# Side-chain substitutions in a minibinder against a probable 2-phosphosulfolactate phosphatase

The target is a probable 2-phosphosulfolactate phosphatase from Planctomycetaceae, or possibly one domain of that protein.

Target sequence: MPTEIRTCLLPLLSEPEDYSGSVAVILDILRASSTISYALNSGATAVIPCEEIEEAQQIADELKQASGEEVLLGGERMGVMIEGFDLDNSPARYPAETVAGKQIVFTTSNGTRALKHALQARRILIGSFLCLDAVVNELKKSEGVVYLVCAGTDGSVTGEDCLCAGAIATELQNQTDQELVLDDSTRIVIDHYRSQIQHEEGVLKGIRASLGGRNLIRRGFEDDIRLCSERGLIPGVPEYHHQSGTITLTTGA

Starting sequence of the 67-residue minibinder: SIEELRRLLARLRRKIREAEASGASGPRIDFYRNNYRQQAKLLAEREASASSSSSSSDRRRRRRRRR

Here is the predicted structure of the unmutated complex.
């Protein structure tokens, strides 16, 4: 059971060294974290996060040459599929018939950058509403500090990432009699989450009203908001592995 | 757990039916159907593991009866 929960509302509000020894949870709810989680649940063998488009293209070429294994390029810039990529950043584009047995090299404007910022963490999990219950159950097995890392959007705090951070922190509190040490950012995201769930469909409505939600609605991806708001539909934990630089899914024993 | 997976499958069946009844988009309905298939696979794997342990016990009982 963790003893402390910290929340980073934006990566820029922390230094990489702040994560040392922690279990970090990367939150980019609309859509990177949700898309990664769904792709792995659909049978993708790994997701390989990259910050740069050229890096992603090079890694995909190397993987294809080394193994002959099918490799897909996925991601977005400014909400739009990258020219020459196979897939955008909509979870609905990642079903088993597309991704099963394949590796996905993945890059987005904010989520992959947030992950790279937290590389000094002892463990790095990918958080989403889809995997919420499984992620909480895995965090209960840890000791010390859990660090909830909200990716934001282009340097702005986003309500959707905060809602998921608040949900994770609230569930950890509800599952122990011990008083967890909370920083002020964690207290704020808990209060935001608790306020929203007092309303019918409060998470969905809160995501729609958020900066990321408004951006997706404007771009015609409103259905993705509902998909990314679904709780506990994936009984697995996406984890980034420092050694390989890959994200894989572990389903509960 | 097996029971948690059964509850999840029941929940996914309801979401599929509701989405179909409301005229939701094809991609949205397919999202729930794909998820249902993945969790059904996981449930089947866990049920098979439980059955395999039971079969091992049955083999030991059959050996004793052959004396």
């Amino acid at each position: 059971m963790p003893t402390e929960i910290r929340t980073c509302l934006l990566p820029l509000l922390s230094e990489p060294e702040d994560y040392s020894g922690s279990v970090a949870v990367i939150l980019d709810i609309l859509r990177a974290s949700s898309t990664i989680s769904y792709a792995l649940n659909s049978g993708a063998t790994a997701v390989i996060p990259c910050e740069e488009i050229e890096e992603a293209q090079q890694i995909a070429d190397e993987l294809k040459q080394a193994s002959g294994e099918e490799v897909l390029l996925g991601g977005e810039r400014m909400g739009v599929m990258i020219e020459g990529f196979d897939l955008d950043n909509s979870p609905a584009r990642y079903p088993a018939e597309t991704v099963a047995g394949k590796q996905i090299v993945f890059t987005t404007s904010n989520g992959t950058r947030a992950l790279k910022h937290a590389l000094q963490a002892r463990r790095i999990l990918i958080g989403s509403f889809l995997c919420l219950d499984a992620v909480v159950n895995e965090l209960k097995k840890s000791e010390g500090v859990v660090y909830l890392v909200c990716a934001g959007t282009d340097g702005s705090v986003t309500g959707e990432d905060c809602l998921c951070a608040g949900a994770i922190a609230t569930e950890l509190q509800n599952q122990t009699d011990q008083e967890l040490v909370l920083d002020d950012s964690t207290r704020i995201v808990i209060d935001h989450y608790r306020s929203q769930i007092q309303h019918e469909e409060g998470v969905l409505k809160g995501i729609r009203a958020s900066l990321g939600g408004r951006n997706l609605i404007r771009r015609g991806f409103e259905d993705d908001i509902r998909l990314c708001s679904e709780r506990g539909l994936i009984p697995g934990v996406p984890e980034y592995h420092h050694q390989s630089g890959t994200i894989t899914l572990t389903t509960g024993a | 757990s097996i029971e948690e997976l059964r509850r999840l499958l029941a929940r996914l069946r309801r979401k599929i039916r509701e989405a179909e009844a409301s005229g939701a988009s094809g991609p949205r309905i397919d999202f729930y159907r794909n998820n249902y298939r993945q969790q059904a696979k996981l449930l089947a794997e866990r049920e098979a593991s439980a059955s395999s342990s039971s079969s091992s016990s049955d083999r030991r009982r059959r050996r004793r009866r052959r004396r």

The site on the target combines helical residues, including Y38, N41, S42, D223, R226 and L227, with a loop running from E230 to P235 and the chain's end at T251 to A253. The binder faces it mainly with its first two helices. All structures and binding effects here are computed, and none is measured. Each round modifies the baseline, the best design up to that point.

## 1. K15H+N35M

K15H+N35M is computed to be strongly unfavorable, and the starting design remains the baseline. In that design, K15 of the binder's first helix forms a salt bridge with target E230, while N35 of the second helix hydrogen-bonds to the backbone of target L233. Histidine is shorter than lysine and mostly uncharged, and methionine lacks asparagine's amide. The variant cannot be placed reliably on the target, and the two effects cannot be separated.

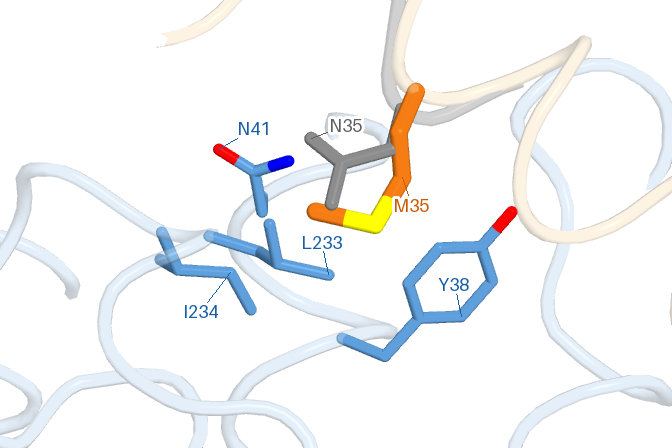
N35M beside target Y38, N41, L233 and I234, with the old side chain in gray, the new one in orange and target residues in blue. Only one of the repeated predictions is pictured each time, with dashes for its possible hydrogen bonds; some don't hold up in repeat predictions, and the text doesn't count them.

## 2. L12I+P27A

L12I+P27A is predicted to be beneficial and becomes the baseline. In the first helix, I12 only grazes target L233, which L12 rested against. In the second, A27 gives up proline's marginal contact with target A92. Elsewhere, binder K15 gains contact with L233, Q39 hydrogen-bonds to the L233 backbone, and R46 hydrogen-bonds to target T251. Alanine may steady the helix, or isoleucine may let its neighbors settle, but neither can be credited alone.

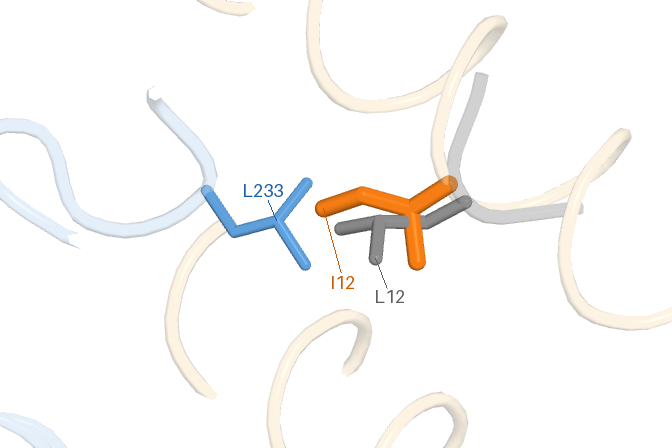
L12I next to target L233.

## 3. R66S

The predicted effect of R66S is neutral, so it is not retained. This position lies in the binder's tail, where neither arginine nor serine makes lasting contact with the target. The hydrogen bond from binder R46 to target T251 disappears without evident cost, suggesting that it contributes little.

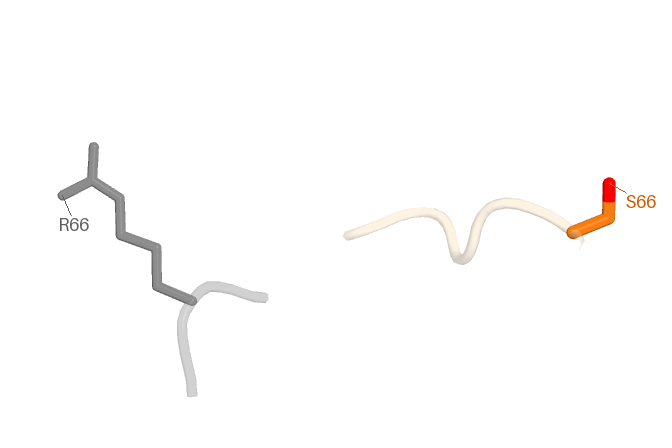
R66S, with the old binder overlaid on the new pose and no target residue near enough to draw.

## 4. L5F+R28Y

L5F+R28Y is computed to be unfavorable and is set aside. F5, in the first helix, lies against target P235 as leucine did. Y28, in the second, keeps arginine's contacts with target R226 and L227, adds D223, and removes the positive charge near R226. Although binder Y32 gains contact with L227, the binder loses its S25 hydrogen bond to D223, its K15 contact with L233 and its F31 contact with L130. These losses may outweigh any relief of charge repulsion.

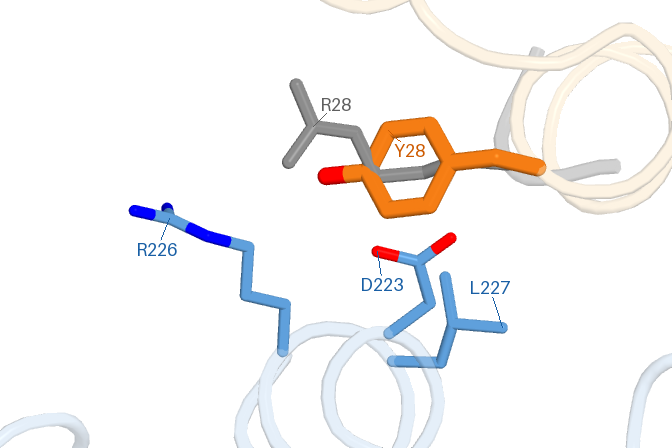
R28Y among target D223, R226 and L227.

## 5. F31L+Y32H

For F31L+Y32H the prediction is strongly deleterious, and the baseline stands. Both positions are in the second helix. Binder F31 nestles among target Y38, L130 and L227, while Y32 covers L233 and hydrogen-bonds to E230. The variant yields no dependable binding geometry. Smaller side chains plausibly leave this largely hydrophobic surface underfilled, though either substitution could be responsible.

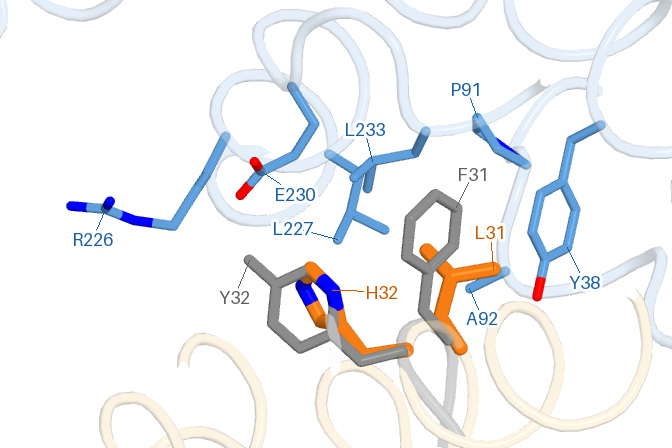
F31L and Y32H overlaid on the earlier design's pose, with target Y38, P91, A92, R226, L227, E230 and L233.

## 6. N35Y+Q38L

N35Y+Q38L is computed to be highly unfavorable and is discarded. In the baseline's second helix, N35 sits against target L233, and Q38 meets the polar target residues N41 and S42. Tyrosine may be too bulky for the first position, or leucine poorly matched to the second. With the variant's placement uncertain, both explanations remain conjectures.

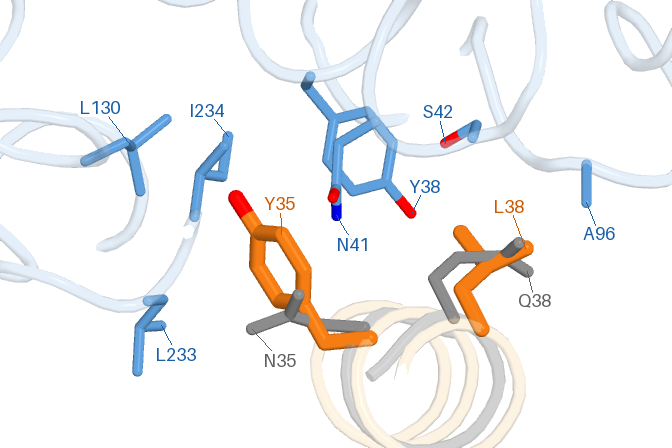
N35Y and Q38L near target Y38, N41, S42, A96, L130, L233 and I234.

## 7. D58E

D58E is predicted to be neutral and leaves the baseline in place. The substitution lengthens an acidic side chain in the binder's third helix while preserving its charge. Neither residue engages the target persistently, which is consistent with the lack of effect.

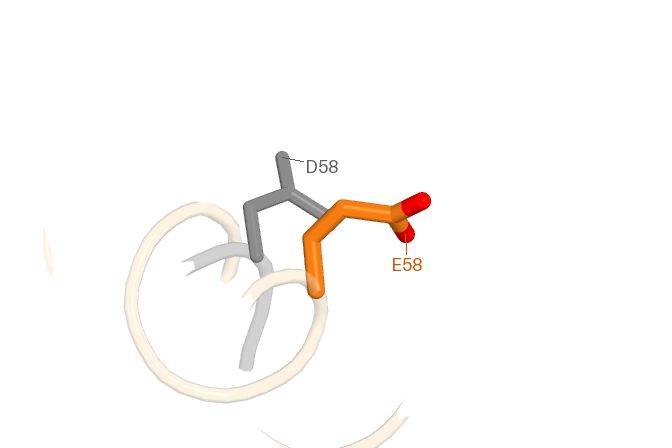
D58E, with the old binder superposed on the new pose and no target residue within drawing range.

## 8. S1L

S1L makes no appreciable computed difference and is not adopted. At the binder's N-terminus, a backbone-to-backbone hydrogen bond with target A253 gives way to leucine resting against that residue. Binder F31 also loses contact with target L130. Interactions between chain ends, which are often mobile, may count for little in either form.

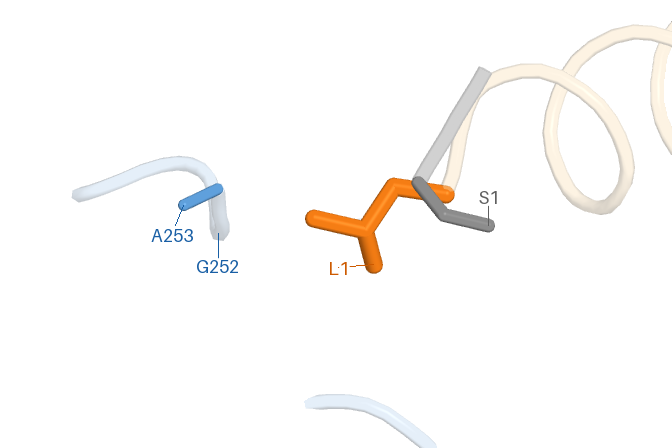
S1L alongside target G252 and A253.

## 9. L5Y+R28D

L5Y+R28D is predicted to be deleterious, so the baseline is kept. Binder Y5 maintains the contact with target P235. Binder D28 might seem a natural partner for target R226, but it loses arginine's contacts with R226 and L227 and lies against D223, exchanging one like-charge pairing for another.

The changes elsewhere repeat those of round 4: Y32 gains L227, while the binder's K15, S25 and F31 lose their links to L233, D223 and L130, respectively. Both rounds place a ring at position 5 and remove R28, so either feature could underlie the shared pattern.

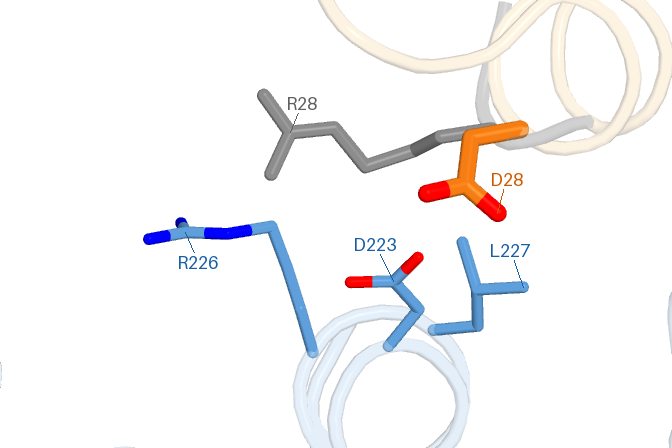
R28D with target D223, R226 and L227.

## 10. L8M+Y32E

The computed effect of L8M+Y32E is strongly unfavorable, and it is not carried forward. Binder L8, in the first helix, normally lies across target L233 and P235, and methionine is a more flexible replacement. Glutamate at binder position 32 removes the ring covering L233 and could repel target E230. That looks the more disruptive change, but it is not tested alone, and no credible complex emerges to inspect.

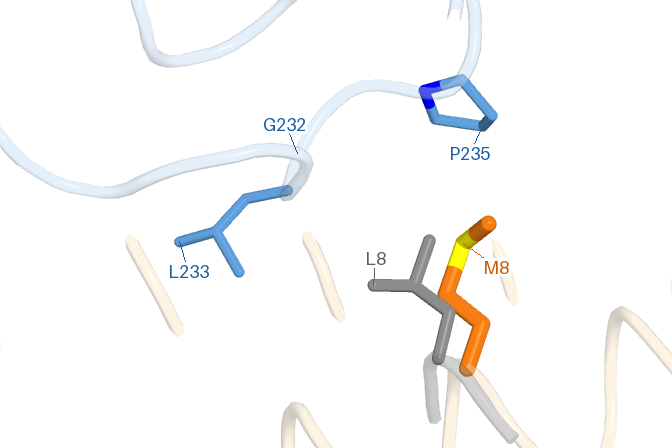
L8M overlaid on the earlier design's pose, beside target G232, L233 and P235.

## 11. Y32H+N34F

Y32H+N34F is predicted to be severely deleterious and is dropped. Binder N34, in the second helix, hydrogen-bonds to target Y38, S42 and the A96 backbone, and touches P95. A phenylalanine side chain can supply none of those bonds, while H32 may not reproduce tyrosine's reach to target E230. The binding mode is unresolved, as in every variant so far that replaces Y32, although each carries another substitution.

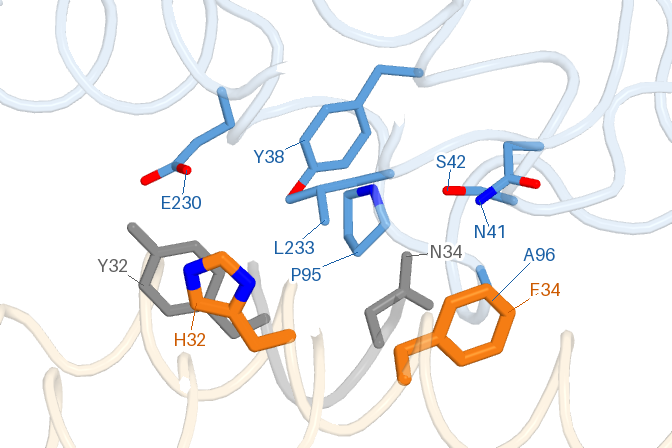
N34F and Y32H with target Y38, N41, S42, P95, A96, E230 and L233.

## 12. Q38P

Q38P is computed to be strongly unfavorable, and the baseline is unchanged. Where glutamine lay against target N41 and S42, proline merely brushes N41. The binder also loses the N34 hydrogen bond to target Y38, the L5 contact with P235 and the K15 contact with L233. Proline lacks the backbone NH needed within a helix, so distortion of the second helix could explain these scattered losses.

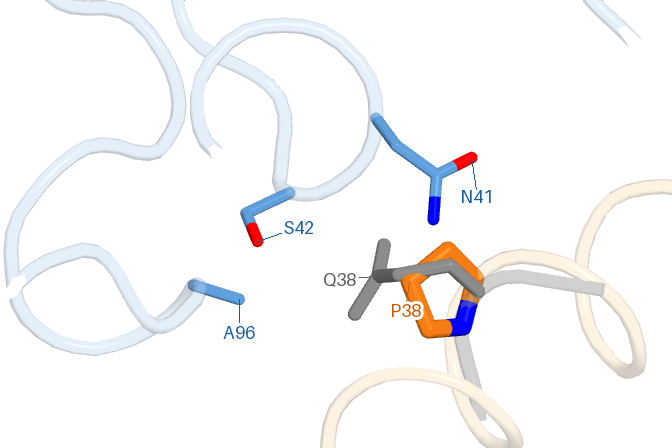
Q38P near target N41, S42 and A96.

## 13. N34K

On its own, N34K is predicted to be strongly deleterious and is not kept. No trustworthy arrangement of the complex is found, even with the acidic target residue E97 nearby. Asparagine's compact amide both donates and accepts hydrogen bonds, whereas lysine is longer and only donates. Together with round 11, this suggests that target Y38, S42 and A96 favor a short, polar partner.

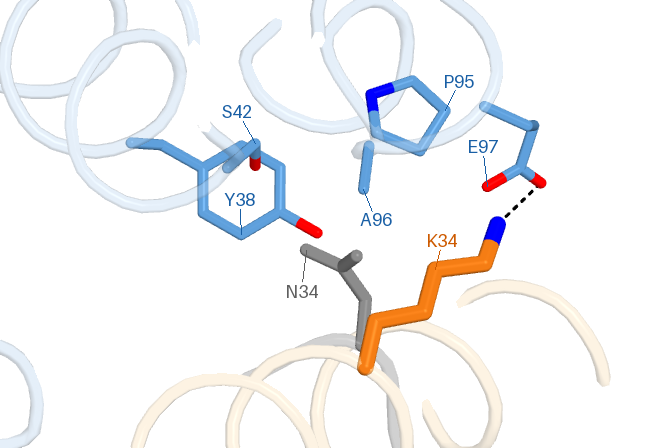
N34K surrounded by target Y38, S42, P95, A96 and E97.

## 14. N35L

N35L is computed to be favorable and becomes the new baseline. Leucine surrenders asparagine's hydrogen bond to the target L233 backbone, but keeps the contact with L233 and extends it to target Y38 and I234. Binder R37 also gains a salt bridge with target E97. A nonpolar side chain of similar size apparently suits this hydrophobic recess. Methionine and tyrosine here belonged to unfavorable pairs, so either their shapes or their companion substitutions may account for the difference.

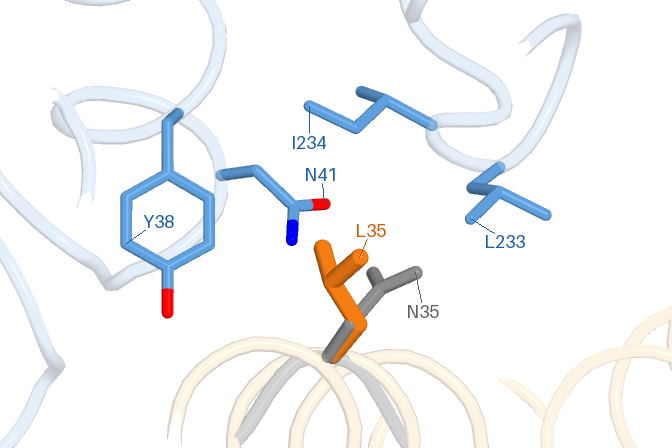
N35L amid target Y38, N41, L233 and I234.

## 15. R46A

Against the updated baseline, R46A is predicted to be neutral and is not incorporated. Binder R46, late in the second helix, hydrogen-bonds to target T251 and the A253 backbone, whereas alanine has no sustained target contact. Binder L42 gains contact with target P235. That gain may compensate, or the peripheral bonds may matter little, as round 3 suggests.

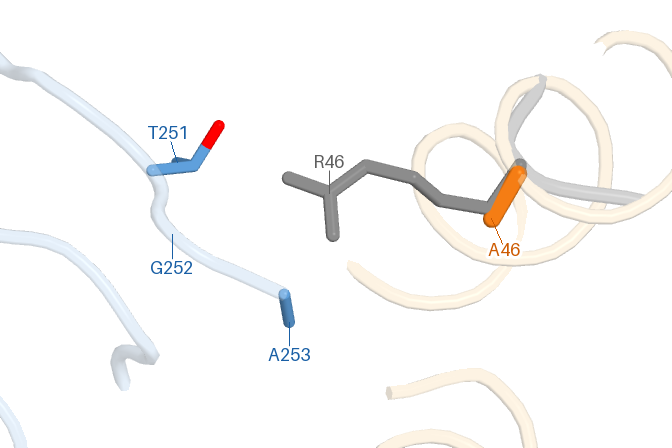
R46A facing target T251, G252 and A253.

## The final design and what the target favors

The best design carries L12I+P27A+N35L. Its predicted binding is far better than that of the starting design, and its interface is modelled with confidence.

Final sequence: SIEELRRLLARIRRKIREAEASGASGARIDFYRNLYRQQAKLLAEREASASSSSSSSDRRRRRRRRR

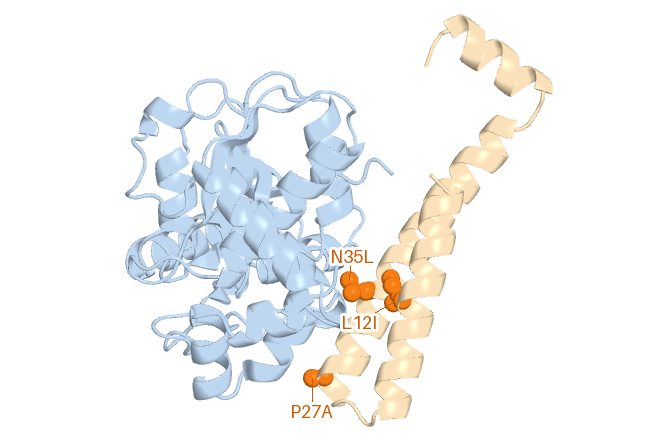
The final complex, with the target in pale blue, the binder in pale orange and side chains that differ from the start as orange spheres.

The predictions favor an interface centered on an unbroken second helix of the binder. The clearest preferences are a short amide at position 34, bonding to target Y38, S42 and A96, and leucine at 35, fitting against target Y38, L233 and I234. Paired substitutions give less direct support for keeping the aromatic F31 and Y32, the aliphatic L5 and L8 over target P235, the positive K15 opposite target E230, and R28 despite its proximity to target R226. Binder Q38 and Q39 provide polar partners for target N41.

The predictions argue against proline at binder position 38, long or bulky replacements for N34 and, more tentatively, histidine or glutamate in place of Y32. The substitutions tried at peripheral binder positions 1, 46, 58 and 66 leave predicted binding essentially unchanged.